Shaping a helical minibinder against a bacterial lipoyl-binding domain

The target is a bacterial lipoyl-binding domain-containing protein, and the sequence used here may be just one domain of it.

Target sequence: MIELVISQEEWPAEQQVDGMVAEWKAAVGDTVKLGETILEIVVVKTNMEVPAPVSGILQEICVAKGELFKPETVLARIG

Starting binder, an 85-residue helical minibinder: SQNEYRENIQIVIDFFQEQYDELEDELNDAIDDGDPDDEINRIESFMEAYQIRIDKLKSALASDDAEIKKTAEKYSSLAEWVLSQ

Folding the sequences together gives this model.
Amino acid sequence: MIELVISQEEWPAEQQVDGMVAEWKAAVGDTVKLGETILEIVVVKTNMEVPAPVSGILQEICVAKGELFKPETVLARIG
Amino acid sequence: SQNEYRENIQIVIDFFQEQYDELEDELNDAIDDGDPDDEINRIESFMEAYQIRIDKLKSALASDDAEIKKTAEKYSSLAEWVLSQ
Repeated sequence: MIELVISQEEWPAEQQVDGMVAEWKAAVGDTVKLGETILEIVVVKTNMEVPAPVSGILQEICVAKGELFKPETVLARIG
Repeated sequence: SQNEYRENIQIVIDFFQEQYDELEDELNDAIDDGDPDDEINRIESFMEAYQIRIDKLKSALASDDAEIKKTAEKYSSLAEWVLSQ
């Protein structure tokens, strides 16, 4: 089981502002491919496309659309 | 203070409303331009995310002092960013 996270190093640069989930492009139960954009988030005014870190099945969404999260938060599980 | 907490929540509401309003203009332009369905759906998803946040923040302002404080603390970094602009 692989956890989808966005590290502090990947965070869109300038502020320690929480991200917001804007769109899940896959649903629980979907097969995703390594590198496929599966999520888009917003940090302040910066949009960030988030790729799947592995190929597999999206097992769990941990942060729903419209919710805030910090760097290093587990966003999803793929396995 | 409770007054500062409420003010910071309102600052974030106003900021999210501005983002929503910009996306609404973007949506209208995308529709007028005949943009693909997936782009229209993307804009609508972003608008919905902001509306969810706006609605929850407004609900928090109508709640008790403990919920207002908790909410203001959750958004403190964003409120600080908005105030610094």

The site spans several strands and their neighboring loops. The target offers nonpolar side chains at Val17, Met20, Ala22, Val42, Val44 and Leu68, along with charges at Glu23, Glu40, Lys45 and Lys65. The binder lays its second helix across the strands, with further contacts from the first and third. All structures and binding outcomes here are computed, and none has been checked by experiment.

1. R42K, Y50F and K74P together rank far below the starting design. Originally, the binder's Arg42 forms a salt bridge with the target's Glu40, Tyr50 rests on Met20, and Lys74 lies against Leu68. The mutant cannot be placed reliably on the target. Proline in the third helix is a plausible culprit, since it breaks helical hydrogen bonding, but no change is tested alone.

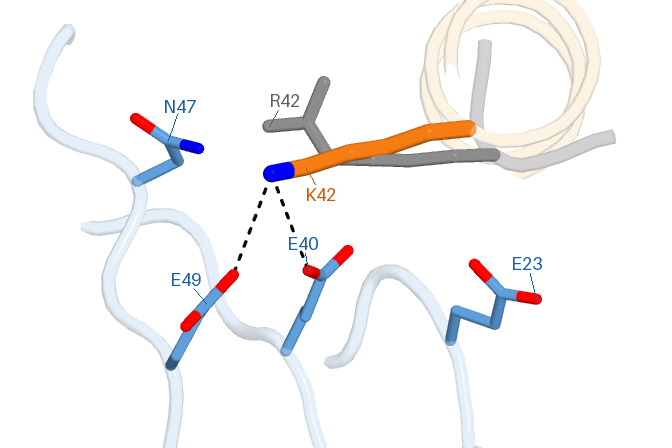
R42K near the target's Glu23, Glu40, Asn47 and Glu49, with the old side chain gray, the new one orange and target residues blue. Each close-up shows one of several predicted models, with close polar atoms joined by dashes; the discussion ignores those that don't recur across predictions.

2. With R42K, S45I and S77D, predicted affinity decreases sharply. The two binder serines had hydrogen-bonded to the target's backbone, Ser45 at Ala22 and Ser77 at Gln16. Isoleucine has no hydroxyl, and aspartate is a poor partner for a backbone carbonyl. Either might matter, as might the repeated R42K, but no dependable bound structure emerges to tell us.

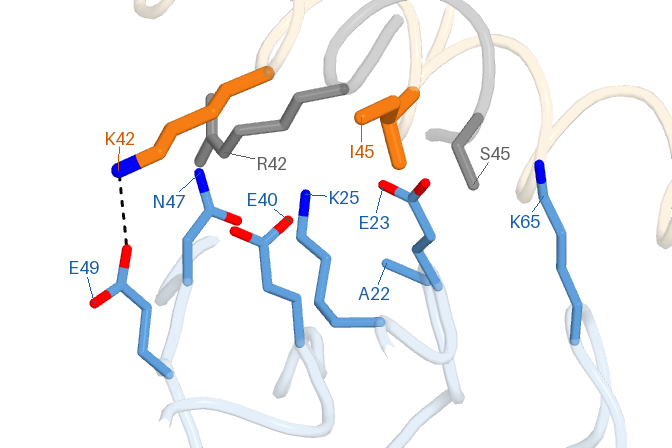
S45I and R42K beside target residues including Ala22, Glu23 and Glu40.

3. L78I is predicted to be advantageous. In the third helix, Leu78 touched the target's Val17, whereas Ile78 meets Leu68. The binder's Ser77 also gains a hydrogen bond to the backbone of Asp18, while Arg53 stops leaning on the target's Glu67. Branching closer to the backbone may let this helix settle more comfortably. This mutant becomes the best design so far.

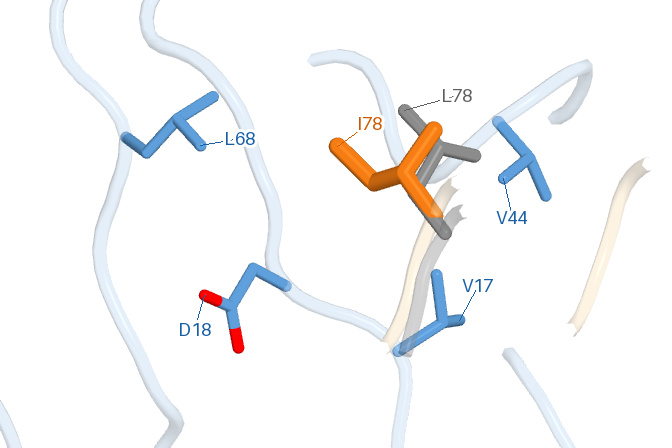
L78I among the target's Val17, Asp18, Val44 and Leu68.

4. L23D scores level with the best design so far. Neither leucine nor aspartate at this first-helix position makes lasting contact with the target. The binder's Arg53 picks up a contact with Met20, to no evident benefit, and the change is not kept.

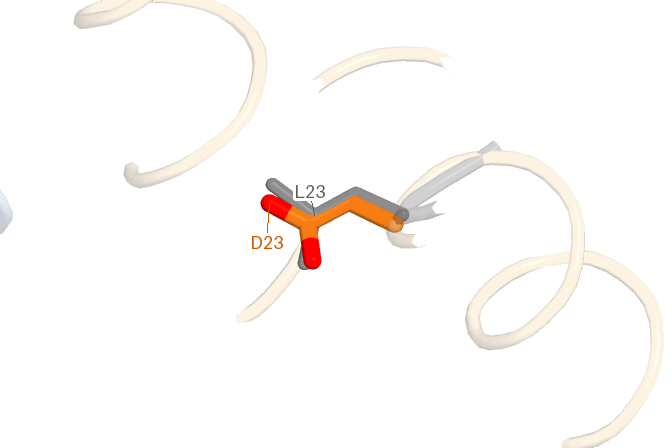
L23D, with no target residue close enough to draw.

5. E26Q leaves predicted affinity essentially unchanged. This first-helix residue stays clear of the target in both forms, so removing its charge probably costs no interaction. Glu26 stays.

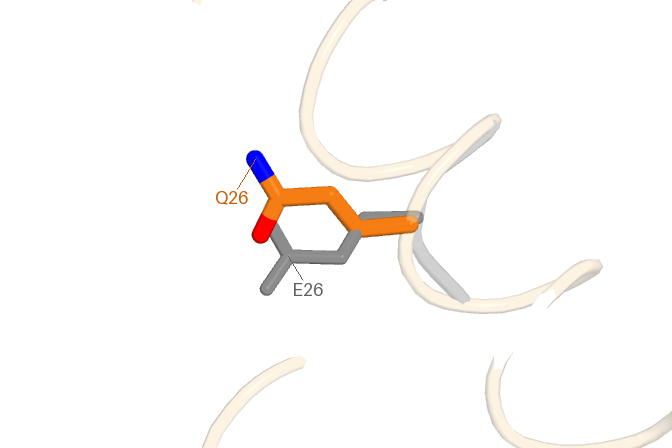
E26Q, with no target residue in range.

6. The combination of F15S, A49I and Y50D is predicted to be severely damaging. The binder's Phe15 had covered the target's Val44 and Lys45, Ala49 sat against Met20 and Lys65, and Tyr50 shared Met20. The mutant's placement is uncertain. Removing two aromatic rings, putting a charge beside methionine and crowding a small residue's space are all possible causes.

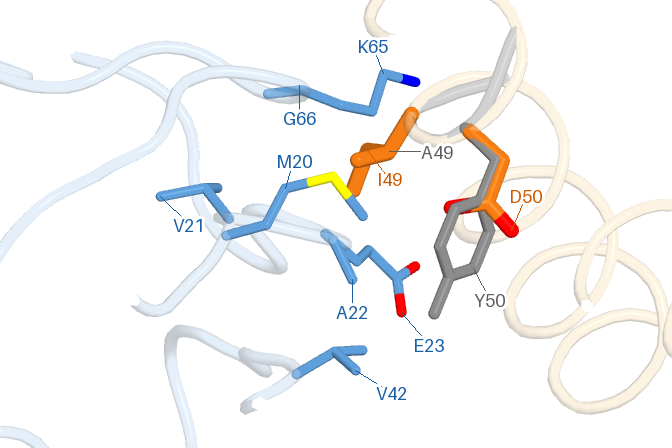
A49I and Y50D, laid onto the earlier design's pose, near the target's Met20, Ala22, Val42 and Lys65.

7. E48G on its own ranks far lower than the best design so far. Glu48 in the second helix lay along the target's Lys65 and formed a salt bridge with it, and glycine does neither. The binder's Ser45 also loses its hydrogen bonds to Lys65 and the Ala22 backbone. New contacts, including a salt bridge from Arg42 to the target's Glu49, do not compensate. The lost charge pair probably matters, though glycine may also loosen the helix.

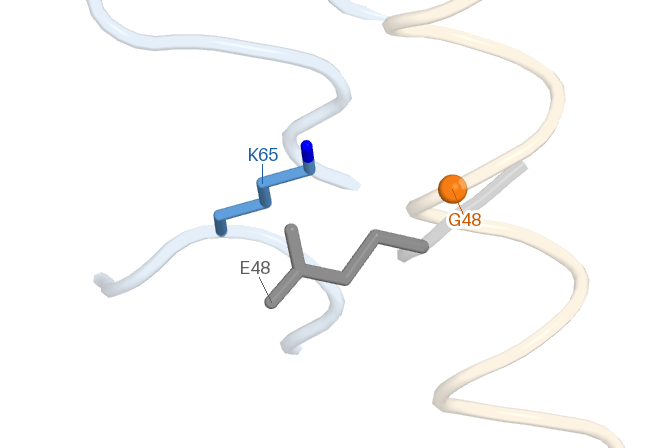
E48G opposite the target's Lys65.

8. E7R, I11V and E44K are predicted to be tolerated, without a gain. None of these positions, two in the first helix and one in the second, steadily engages the target before or after. That may be why even two charge reversals make little difference. None is carried forward.

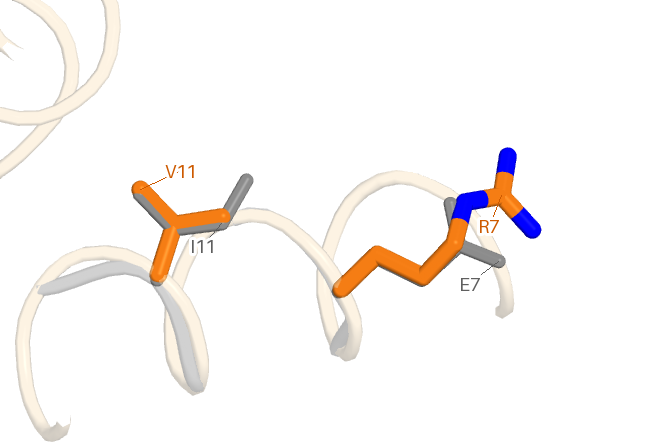
E7R and I11V, with no target residue near enough to show.

9. Combining L23D, L57A and E67I increases predicted affinity. These binder positions, one in each helix, have no lasting target contact in either form. Elsewhere, however, the binder's Ile52 gains contact with Gly66, and Lys74 with Leu68. An indirect adjustment of the helices is possible, but the contacts do not reveal the cause. L23D was neutral alone, which points toward the other two changes or the combination. All three enter the best design so far.

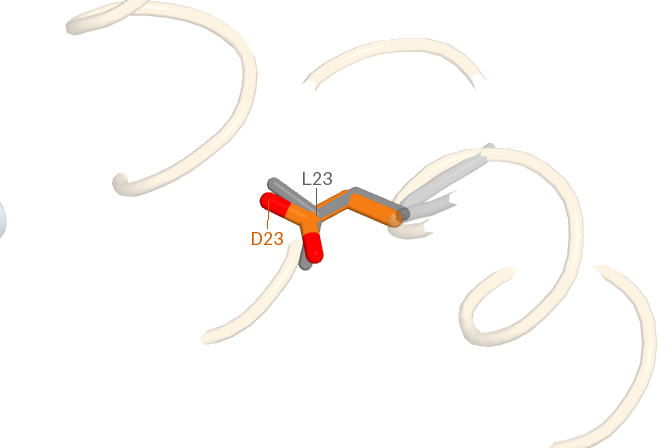
L23D, with no target residue within drawing distance.

10. E44K, now alone, ranks about even with the best design so far. Although it belongs to the second helix, neither glutamate nor lysine here engages the target, in agreement with mutant 8. Glu44 is retained.

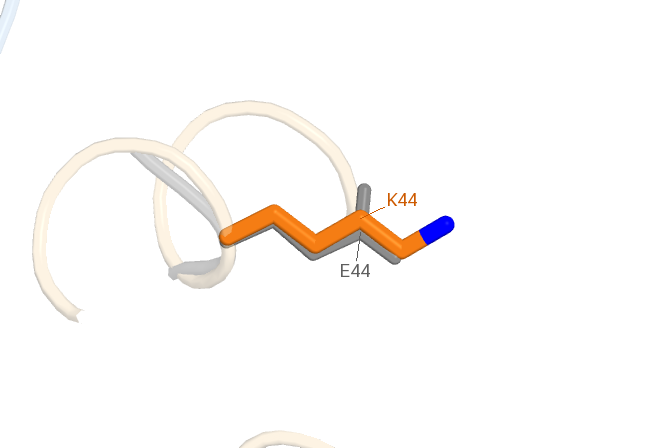
E44K, with no target residue nearby to display.

11. The mutant carrying E22D, A49L and I52L underperforms badly in silico. The binder's Glu22 only grazed the target's Lys45, while Ala49 nestled against Met20 and Lys65, and Ile52 against Gly66. No trustworthy binding arrangement is found. As in mutant 6, a larger residue at position 49 may crowd the interface, although both mutants carry other changes.

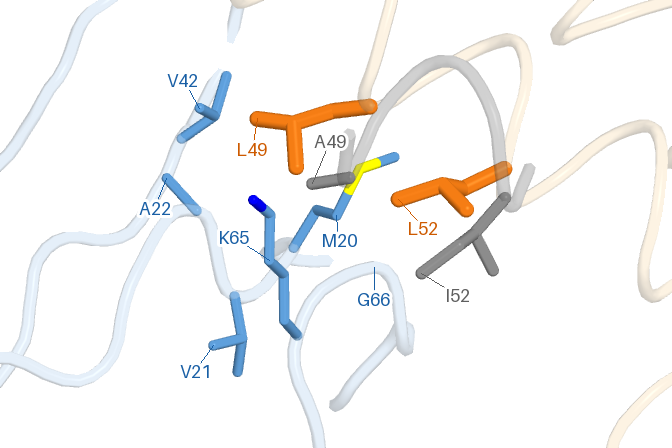
A49L and I52L facing target residues including Met20, Lys65 and Gly66.

12. S45G, R53T and W81M bring a large decrease in predicted affinity. The binder's Gly45 still hydrogen-bonds to Lys65, through its backbone, but gives up serine's bond to Ala22 and contact with Glu23. Thr53 keeps arginine's hydrogen bond to the Gly66 backbone, losing contact with Met20 and Leu68 and the salt bridge to the target's Glu67. Met81 reaches Val17 and Val44 but, unlike tryptophan, misses Gln15 and Lys45. With so much altered, the cost cannot be pinned on one change.

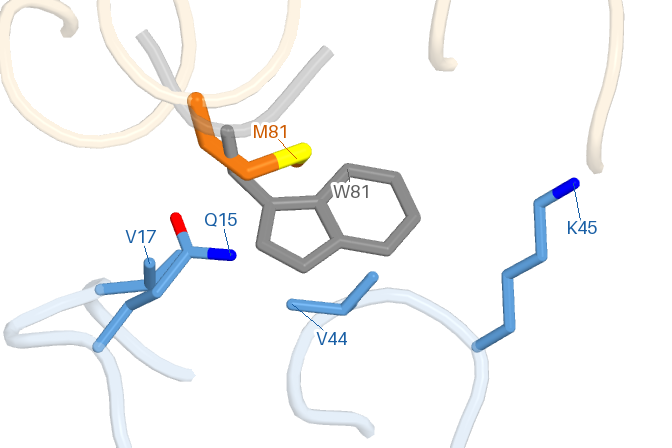
W81M beside the target's Gln15, Val17, Val44 and Lys45.

13. Y50F, R53N and W81V together outperform the best design so far in silico. The binder's Phe50 keeps tyrosine's contact with Met20 and adds Val42, suggesting that a ring without a hydroxyl suits this nonpolar patch. Asn53 retains only the hydrogen bond to the Gly66 backbone. Val81 still touches Gln15, Val17 and Val44, though not Lys45. The individual contributions are unresolved, but large residues at 53 and 81 appear dispensable, which casts more suspicion on S45G in mutant 12. All three changes are carried forward.

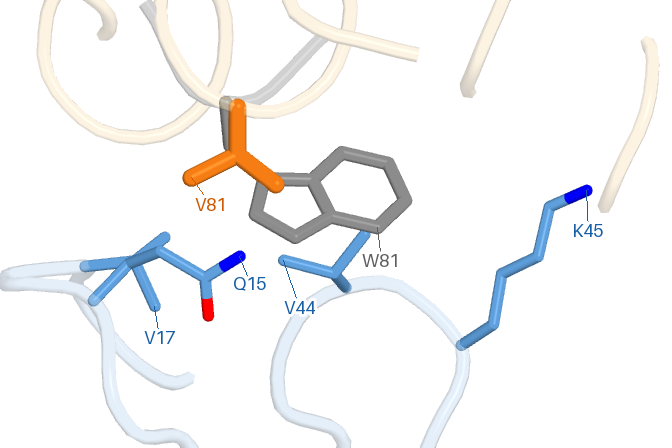
W81V with the target's Gln15, Val17, Val44 and Lys45.

14. R42S, K74M and Y75K score far below the best design so far. The binder's Arg42 had touched Glu23 and paired with Glu40, despite lying near the like-charged Lys25. Lys74 and Tyr75 both leaned on the target's Leu68. The mutant has no convincing placement, perhaps because it weakens two separate parts of the interface at once.

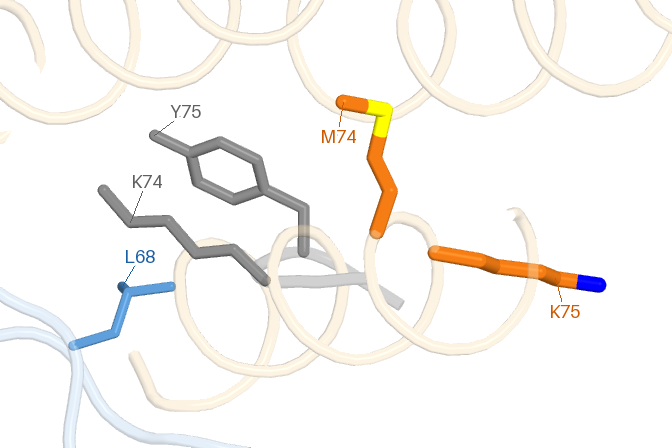
K74M and Y75K, laid onto the earlier design's pose, beside the target's Leu68.

15. F46Y is predicted to be tolerated, with no real advantage. The ring in the second helix still contacts the target's Ala22, Glu40, Val42 and Asn47, and the new hydroxyl hydrogen-bonds to Glu40. Meanwhile, the binder's Arg42 loses its salt bridge to Glu40 and moves away from Lys25. These gains and losses may cancel, and Phe46 stays.

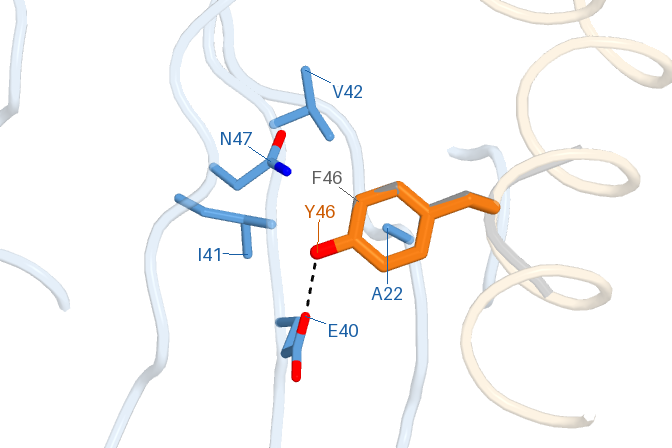
F46Y surrounded by the target's Ala22, Glu40, Ile41, Val42 and Asn47.

16. Restoring tryptophan with V81W barely moves predicted affinity. The larger side chain adds the target's Lys45 to valine's contacts, and the binder's Ser84 gains a hydrogen bond to Gln15. Extra contact evidently need not improve the ranking. The gain in mutant 13 therefore probably comes from Y50F, R53N or both. Val81 remains.

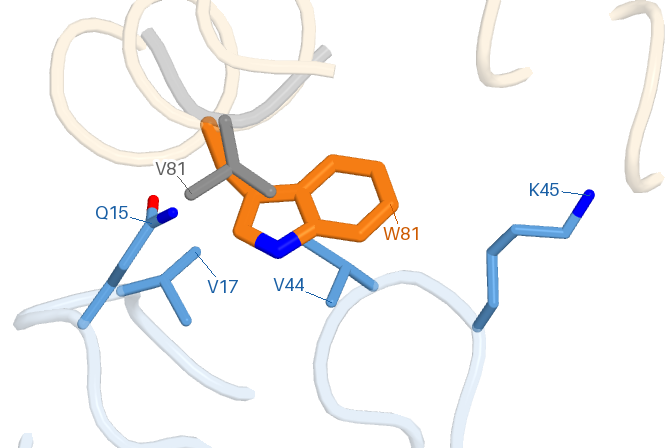
V81W next to the target's Gln15, Val17, Val44 and Lys45.

17. A49L, F50Y and V81A rank lower than the best design so far. The binder's Leu49 reaches beyond Met20 to Ala22 and Gly66, while Ser45 loses its hydrogen bond to Ala22 and Ile52 loses Gly66, as though leucine were wedging its neighbors away. Tyr50 also gives up the target's Val42, and Ala81 keeps only Val17. Any of these could contribute.

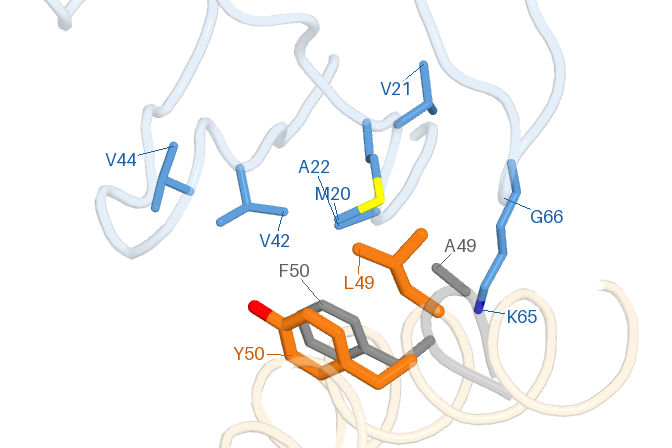
A49L and F50Y near target residues including Met20, Ala22, Val42 and Gly66.

18. For S45W, E48Y and N53D, predicted affinity falls steeply. The changes replace the binder's hydrogen-bond partners for the Ala22 and Gly66 backbones, along with its salt-bridge partner for Lys65. The bound arrangement is too uncertain to interpret, but two bulky rings and a carboxylate are unlikely to reproduce those interactions.

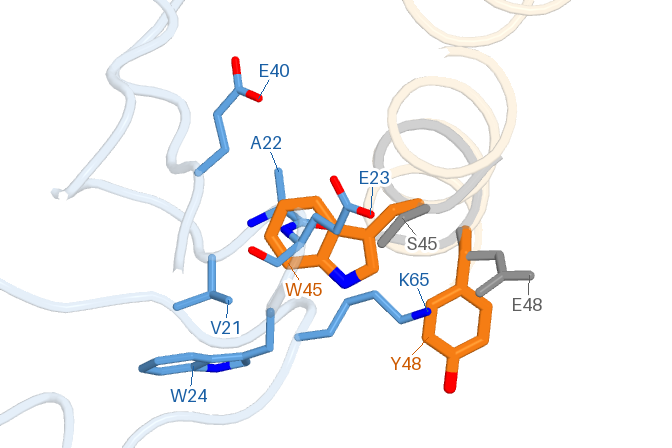
S45W and E48Y, laid onto the earlier design's pose, near the target's Ala22, Glu23, Glu40 and Lys65.

The best design overall is mutant 13, which carries L23D, Y50F, R53N, L57A, E67I, L78I and W81V. It ranks far above the start, and its interface is predicted with confidence.

Final sequence: SQNEYRENIQIVIDFFQEQYDEDEDELNDAIDDGDPDDEINRIESFMEAFQINIDKAKSALASDDAIIKKTAEKYSSIAEVVLSQ

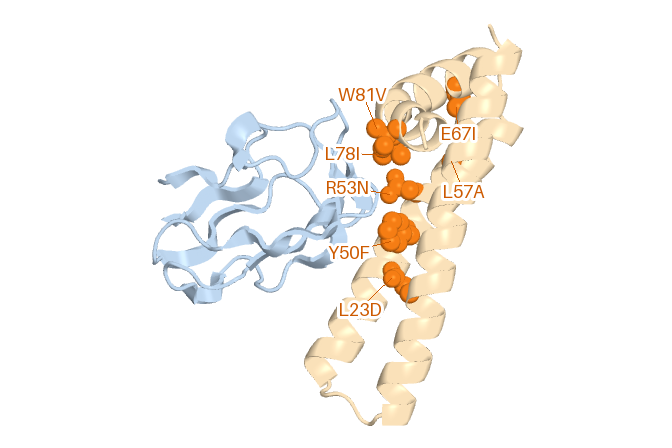
The whole final complex, with the target pale blue, the binder pale orange and side chains that differ from the start as orange spheres.

The predictions favor a nonpolar center on the binder's second helix: phenylalanine or tyrosine at 46 over the target's Ala22 and Val42, a small alanine at 49 against Met20, and probably phenylalanine at 50 bridging Met20 and Val42. Around it, they favor Glu48 paired with Lys65, Arg42 near Glu40, and hydrogen bonds from Ser45 and Asn53 to the target's backbone. Of these polar residues, only Glu48 is tested alone.

On the third helix, the modelled preference is for isoleucine over leucine at 78, joining Lys74 and Tyr75 at the target's Leu68, while Ser77 bonds to the Asp18 backbone. Valine and tryptophan serve about equally at 81, over Val17 and Val44. From the first helix, Phe15 covers Val44 and Lys45.

The clearest change to avoid is glycine at 48. Evidence from combined changes also argues against enlarging Ala49, replacing Ser45 or Arg42, putting a charge at 50, or placing proline in the third helix.